# Interface mutations in a nanobody against a Bacteroidales antitoxin

The starting design is a nanobody (VHH) modelled against a largely helical surface on the antitoxin component of a Bacteroidales toxin-antitoxin system. All structures and outcomes here are computed predictions, and nothing was measured.

Target sequence: MTEYTLSNRIAGTLLQIKEAIEQLQDWNKDIQNVDDYYSTPEGMKNLAASCMLIEAIGEGVKQIDKLTQSRLLDERPEIPWQDVIGIRNHIAHGYFDIDGDIVLDVIKNNLDELLAAINYFITKFSI

Starting nanobody: EVKLVESGGGLVQPGGSLRLSCAASGGISINNFLGWYRQTPGKQRDLVADILSVGLPKYGDSVKGRFTISRDNTKNTVYLQMNSLKPEDTAVYYCAREDFDDDDDSGETYTYWGQGTQVTVSS

This is the structural model for those sequences.
């Protein structure tokens, strides 16, 4: 195995994270408050799907952190990476209990900065 | 299995330069740091510098700005350029490969060591 394989895994994971962030932003562009999630079956499906993507982003960032031993994430220390990696613990409390307020807060207030960091990392592993 | 061969040590005057090389062979090298530690008698080995196969070097505080680590993955070799050497840099320098597992949540690593090469900085 060579460093090309490791670099490809890192770049691929970063691109998946980027796509998930962009999808979250698109799916939630018209969500204004947490009641938009809970008041209709469509809103509840959106909340569930958004939660899955947020968890996938956390797992992807965790994989990046493992592969780079924190050295890549440390280049953007303004982002609370351990909270991103552990996002499942912040958005779910017990069985079937998704915190829609936290999901909405993540989407509205955190994704732009996270996306900027991911784009920065992607440029370091150039296509 | 994994074998690390250091070269480039020696005797140099203060202010001088040396370049250490370490060729790594054996094993799978996808998830590892490759780099250098140093040790004086009676003390622990201290990180001098290490680097991932994708870059991202780290340096010990006492060598920042004077030492530069680089890695040639086609030769599976790491280099340490040591400039502005001081008597305090006198030590045995060990090449090290630190493997980590991207499938394991434990954060555990395994380190392979070279035999060491002496660097002596003497006025």
């Amino acid at each position: 195995m060579t460093e090309y394989t490791l670099s490809n895994r890192i770049a691929g994971t970063l691109l998946q994270i980027k796509e998930a962030i962009e999808q979250l932003q698109d799916w939630n562009k018209d969500i204004q408050n947490v009641d938009d999630y809970y008041s209709t079956p469509e809103g509840m499906k959106n909340l569930a799907a958004s939660c899955m993507l947020i968890e996938a982003i956390g797992e992807g960032v965790k994989q990046i952190d493992k592969l780079t031993q924190s050295r890549l994430l440390d280049e953007r220390p303004e982002i609370p990476w351990q909270d991103v990696i552990g996002i499942r613990n912040h958005i779910a409390h017990g069985y079937f209990d998704i915190d829609g307020d936290i999901v909405l807060d993540v989407i509205k207030n955190n994704l732009d900065e996270l996306l900027a960091a991911i784009n920065y990392f992607i440029t370091k592993f150039s296509i | 299995e994994v074998k690390l061969v250091e070269s480039g040590g020696g005797l140099v005057q203060p202010g001088g330069s040396l370049r250490l090389s370490c060729a790594a062979s054996g094993g799978i090298s996808i998830n590892n740091f490759l780099g250098w530690y140093r040790q004086t008698p009676g003390k622990q080995r201290d990180l001098v510098a290490d680097i991932l196969s994708v870059g991202l070097p780290k340096y010990g505080d006492s060598v920042k700005g004077r030492f530069t680590i680089s890695r040639d993955n086609t030769k599976n070799t790491v280099y340490l350029q040591m400039n502005s050497l001081k008597p305090e840099d006198t030590a045995v320098y060990y090449c090290a490969r630190e493997d980590f597992d991207d499938d394991d949540d434990s954060g555990e690593t395994y380190t392979y060591w070279g035999q060491g090469t002496q660097v002596t900085v003497s006025s």

Numbering runs sequentially along each chain, without an antibody scheme. In the nanobody's CDR2, Val54 sits against the target's Leu6, Ser7, Ile10 and Phe125, while Asp50, Leu56 and Lys58 gather around target Arg71. CDR1 places Ile30 near the target's N terminus and Phe33 against its Gln69 and Arg71. In CDR3, Phe100 also meets Gln69, and Asp102 and Asp105 form salt bridges with target Arg9 and Lys66, respectively. Each variant is built on and compared with the current lead, initially this design.

1. S29F/S53L/P57T alters nanobody Ser29, which has no steady partner, Ser53, which rests on target Glu3, and Pro57, which grazes target Arg71. Predicted affinity is lower. The variant cannot be placed reliably on the target, and no single mutation can be blamed.

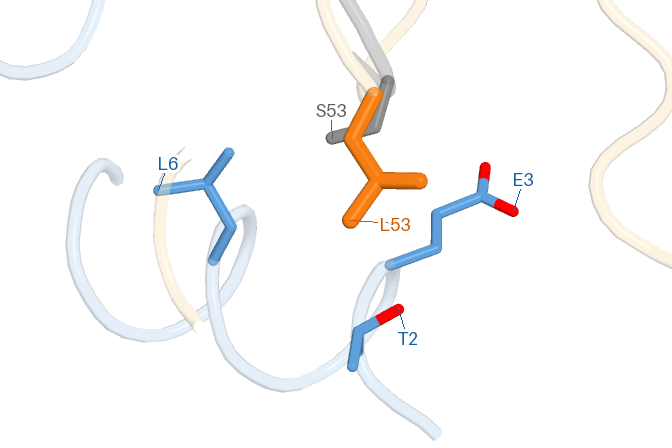
S53L near target Thr2, Glu3 and Leu6, with the old side chain gray, the new one orange and target residues blue. Dashes in these pictures mark polar contacts in a single prediction; the description keeps to bonds found in a majority of the models.

2. K58Y puts an aromatic ring in place of the CDR2 lysine lying against target Arg71. This lowers predicted affinity and leaves the binding mode uncertain. A rigid ring may fit less easily beside the arginine than a flexible chain.

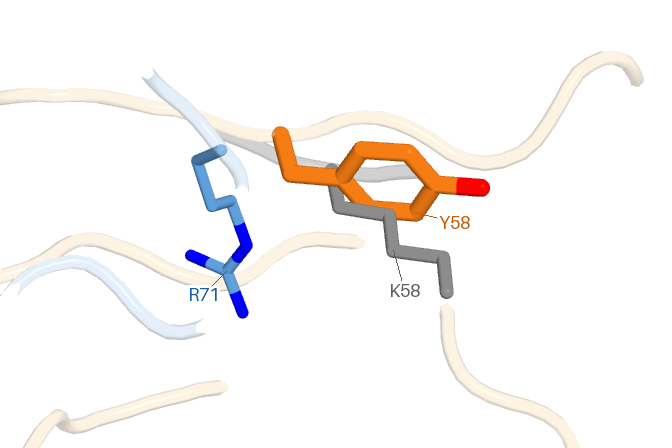
K58Y beside target Arg71.

3. I30L/S53F changes the isoleucine touching target Met1 and Leu6 and the serine touching target Glu3. The pair has lower predicted affinity, with no dependable pose. Both larger, hydrophobic replacements of Ser53 could be poor neighbours for a glutamate, although neither is tested alone.

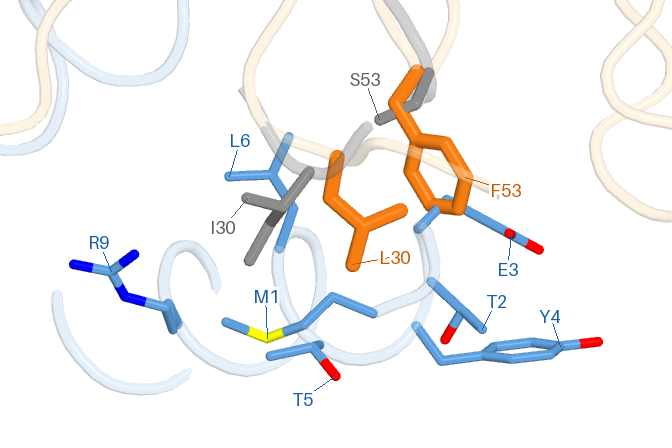
I30L/S53F laid onto the earlier design's pose, near target Met1, Glu3 and Leu6.

4. L56F/P57N/D102P spans two loops. Leu56 contacts target Thr68, Arg71 and Leu72 and makes a backbone hydrogen bond to Arg71, which Pro57 brushes; Asp102 pairs with target Arg9 and touches Leu67. Predicted affinity falls. No trustworthy arrangement emerges, so the effects of added bulk and altered loop flexibility cannot be separated.

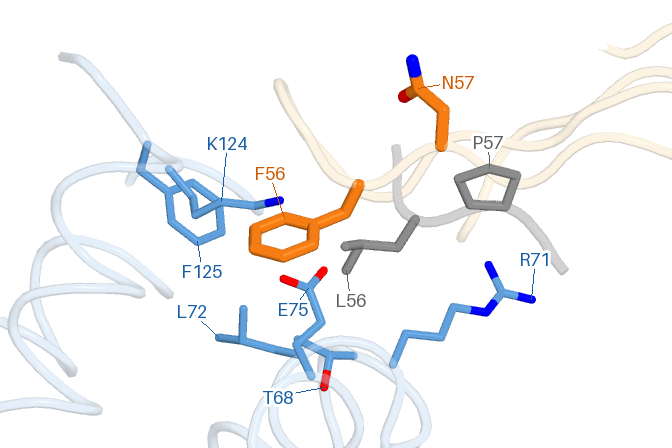
L56F and P57N near target Thr68, Arg71 and Leu72.

5. L52I/L56D reshapes the leucine resting on target Thr68 and puts an acid in place of the one against target Thr68, Arg71 and Leu72. The result is lower predicted affinity, and the new contacts are unresolved. Aspartate might pair with Arg71, but it plausibly sacrifices nonpolar packing; L52I may also contribute.

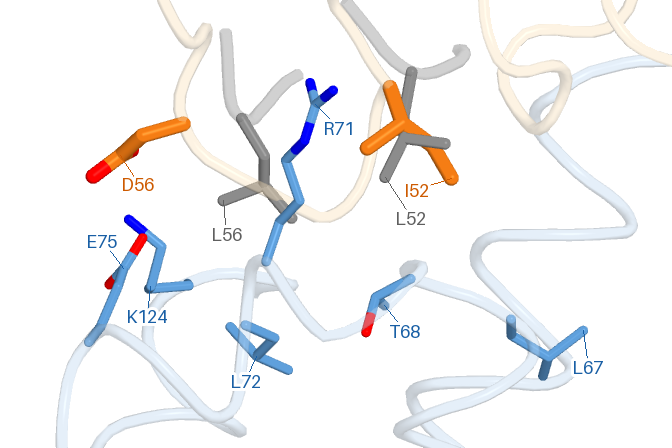
L52I/L56D superimposed on the earlier pose, with target Thr68, Arg71 and Leu72.

6. V54E replaces the valine nestled against target Leu6, Ser7, Ile10 and Phe125. Affinity is predicted to be lower, and no convincing complex forms in the model. This mostly hydrophobic patch probably cannot compensate a carboxylate for the water it must shed.

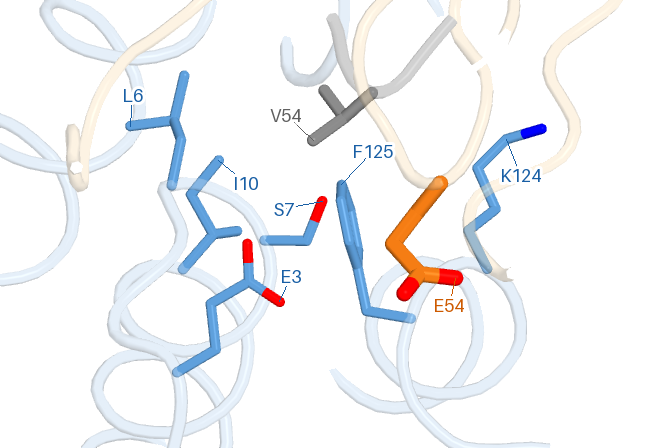
V54E among target Leu6, Ser7, Ile10 and Phe125.

7. I28V/I51W/K58W shortens Ile28, which lacks a steady target contact, and installs tryptophans at Ile51, which skims target Arg71, and Lys58, which leans on it. Predicted affinity drops, with the nanobody's placement uncertain. Crowding near Arg71 would agree with the K58Y result, but the cause is not isolated.

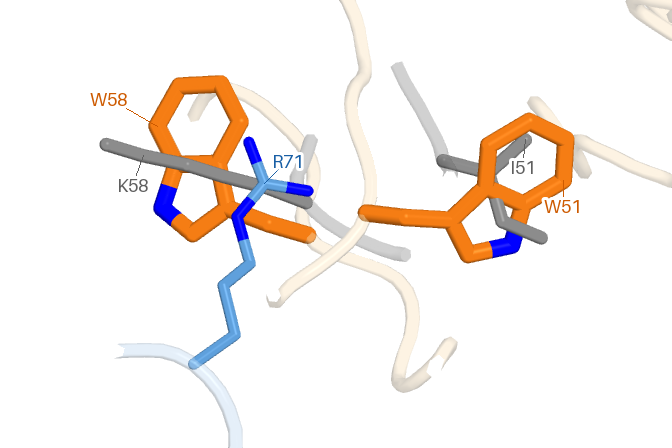
I51W and K58W laid onto the earlier pose beside target Arg71.

8. D50Y replaces the CDR2 aspartate that holds target Arg71 through a salt bridge and a backbone hydrogen bond. Tyrosine gives lower predicted affinity and no reliable pose. Losing the charge pair is a likely cause, perhaps compounded by the ring's size.

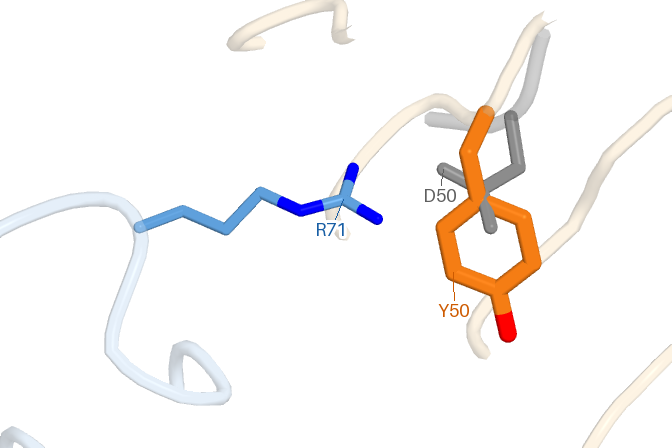
D50Y overlaid on the earlier pose, next to target Arg71.

9. I30D/D101E introduces an acid where Ile30 touches target Met1 and Leu6, and lengthens Asp101, which has no steady partner. Predicted affinity is higher, and this variant becomes the current lead. Asp30 rests on target Thr5 and hydrogen bonds to the backbone of Leu6, while Glu101 only grazes target Lys66. Elsewhere, framework Asn73 leaves target Glu3, and nanobody Asp102 leaves target Leu67. Short polar side chains suit the exposed backbone near the start of a helix, which may explain the gain, though the two mutations are not tested separately.

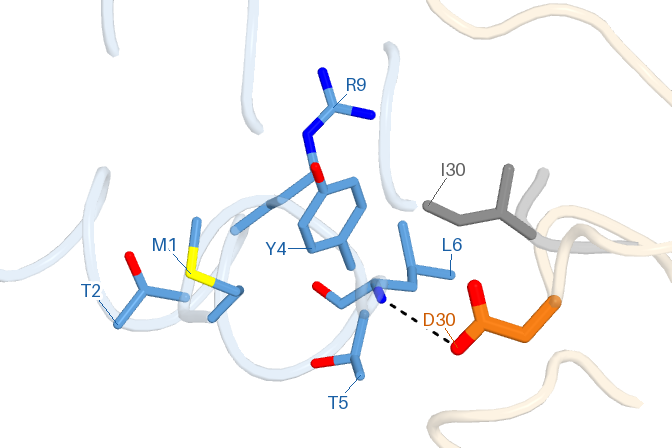
I30D near target Met1, Thr5 and Leu6.

10. S29F/V54D/K58R changes the unengaged Ser29, the valine on the target's Leu6, Ile10 and Phe125 patch, and the lysine beside target Arg71. Predicted affinity is much lower than the current lead's, and the interface is undefined. By analogy with V54E, the charge at position 54 is the main suspect among the three.

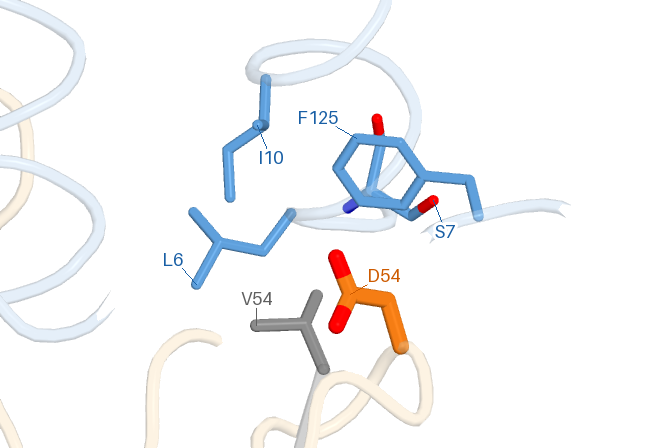
V54D with target Leu6, Ser7, Ile10 and Phe125.

11. D102P removes a CDR3 aspartate that, in the current lead, has a salt bridge to target Arg9 and a backbone hydrogen bond to target Lys66. Predicted affinity rises, and the mutation is carried forward. Pro102 lies against target Lys66 and Leu67, while its neighbour Asp103 takes over the Arg9 salt bridge and hydrogen bonds to target Gln63. Nanobody Asp50 also recovers its backbone hydrogen bond to Arg71. Proline restricts the backbone and may hold the loop in a shape that presents Asp103 well. The loss in variant 4 therefore probably arose from its CDR2 mutations, although the parent design differed.

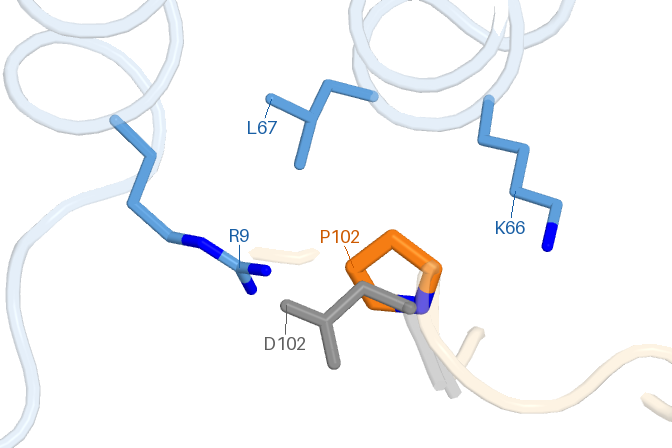
D102P beside target Arg9, Lys66 and Leu67.

12. V54E returns on the new lead, where valine still meets target Leu6, Ser7, Ile10 and Phe125. This time predicted affinity is far lower, again without a credible pose. The changes in the other loops apparently cannot offset a charge on this nonpolar patch.

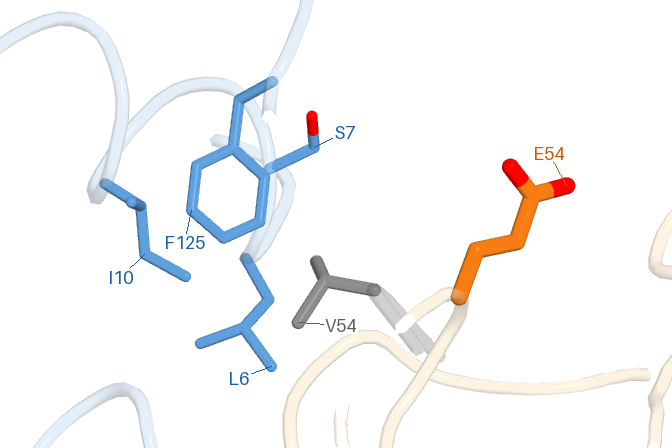
V54E laid onto the earlier pose, facing target Leu6, Ser7, Ile10 and Phe125.

13. L56A/P102L/D103Y trims the leucine against target Thr68, Arg71 and Leu72, replaces the proline on target Lys66 and Leu67, and removes the acid linked to target Arg9 and Gln63. A large fall in predicted affinity follows. The new contacts cannot be assigned, and lost packing, a looser loop and the missing salt bridge could each contribute.

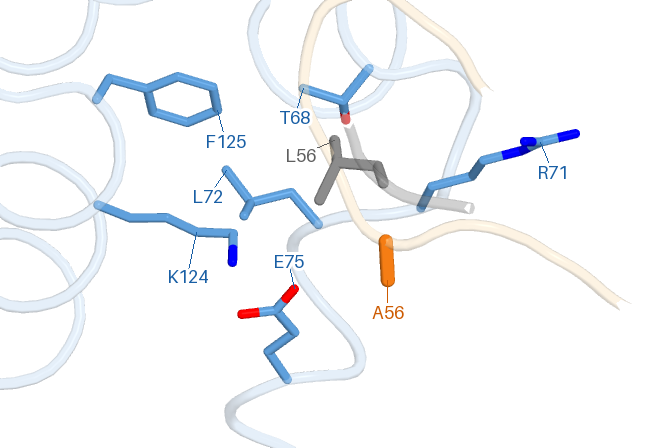
L56A superimposed on the earlier pose, near target Thr68, Arg71 and Leu72.

14. P57E exchanges a CDR2 proline that makes only glancing contact with target Arg71. Predicted affinity is much lower, and the pose becomes uncertain. So slight a contact does not explain the loss; proline may instead maintain the loop shape that positions Val54 and Leu56.

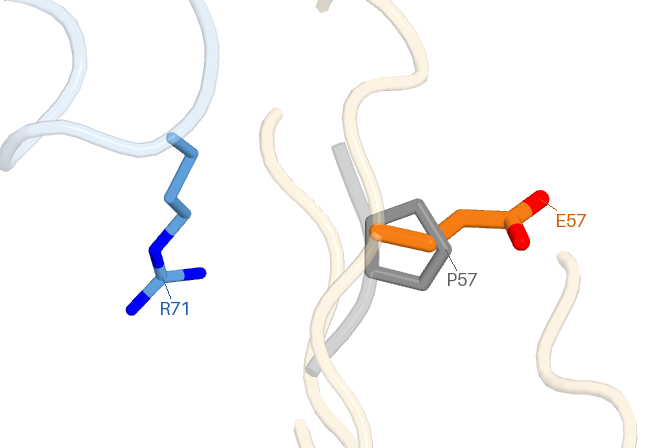
P57E near target Arg71.

15. L56E alone replaces the leucine that lies across target Thr68, Arg71 and Leu72. Predicted affinity falls steeply, with no well-defined complex. Despite the nearby positive charge, this site seems to favor a nonpolar side chain of leucine's size, consistent with the variants containing phenylalanine, aspartate and alanine here.

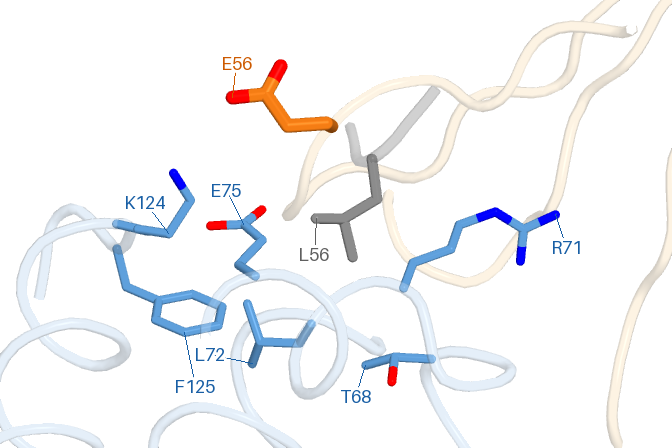
L56E with target Thr68, Arg71 and Leu72.

16. D30S/N31Y/K58D alters Asp30, which touches target Thr5 and Leu6 and bonds to the latter's backbone, Asn31, which brushes Leu6, and Lys58, which rests on target Arg71. The combination has higher predicted affinity and becomes the current lead. Ser30 keeps the hydrogen bond, so that interaction appears not to need a charge. Tyr31 lies against target Leu6 and Arg9 and hydrogen bonds to Arg9, whereas Asp58 scarcely reaches Arg71. The tyrosine's added contacts are a plausible source of the gain, but no variant isolates them.

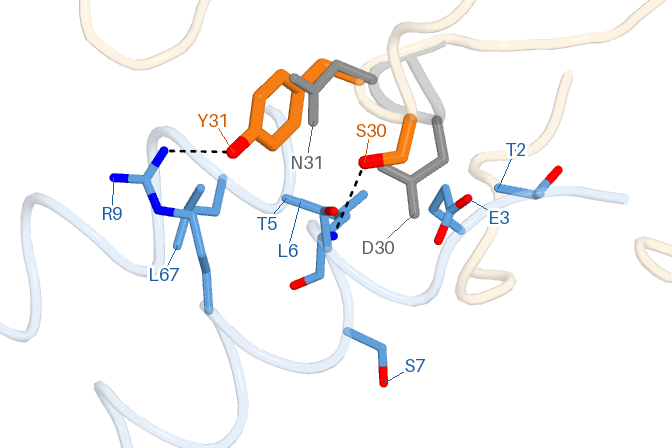
D30S and N31Y near target Thr5, Leu6 and Arg9.

17. D103N swaps in a neutral amide for the acid that forms a salt bridge with target Arg9 and a hydrogen bond with Gln63. Predicted affinity is far lower. The nanobody shifts: Asn103 only grazes target Tyr4, Tyr31 loses its contacts with target Leu6 and Arg9, and Leu52 picks up target Gln69 and Arg71. Because asparagine is nearly the same size as aspartate, the charge probably anchors this side of the interface.

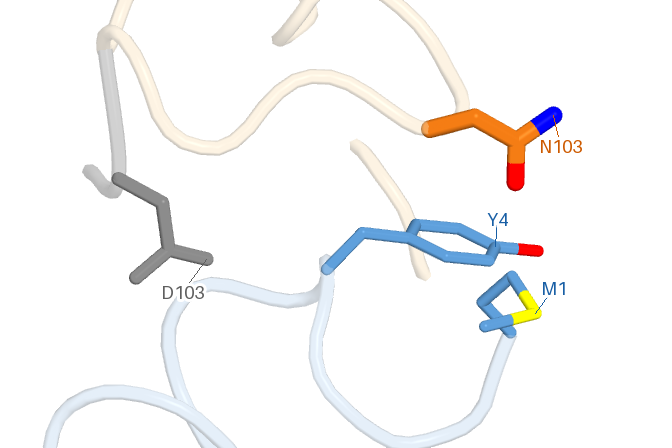
D103N near target Met1 and Tyr4, with the old binder laid onto the new pose.

The best design overall is variant 16, which differs from the start by I30S/N31Y/K58D/D101E/D102P. Its predicted affinity is much higher than the starting design's, and its interface is modelled with confidence.

Final nanobody: EVKLVESGGGLVQPGGSLRLSCAASGGISSYNFLGWYRQTPGKQRDLVADILSVGLPDYGDSVKGRFTISRDNTKNTVYLQMNSLKPEDTAVYYCAREDFEPDDDSGETYTYWGQGTQVTVSS

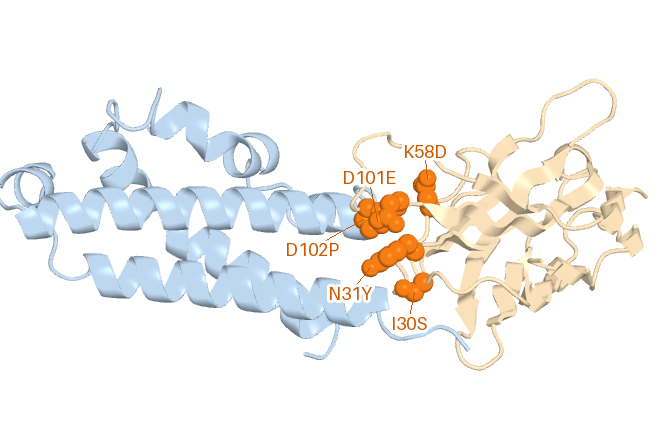
The final complex, with the target pale blue, the nanobody pale orange and side chains that differ from the start as orange spheres.

The predictions favor a binder that keeps a hydrophobic centre in CDR2, with Val54 on the target's Leu6, Ile10 and Phe125 patch and Leu56 against target Thr68, Arg71 and Leu72. Acids suit the positions where they meet a basic partner: Asp50 with target Arg71, Asp103 with target Arg9 and, though never varied, Asp105 with target Lys66. Prolines are favored at 57 and 102, probably for loop shape. In CDR1, the best combination has a small polar residue at 30 bonding to the target's Leu6 backbone and a tyrosine at 31 against its Arg9. Nanobody Phe33 and Phe100 cover target Gln69, but no alternatives were tried. The predictions argue against acids at 54, 56 or 57, against losing the charge at 50 or 103, and against bulky aromatic side chains at 50 or 58 beside target Arg71.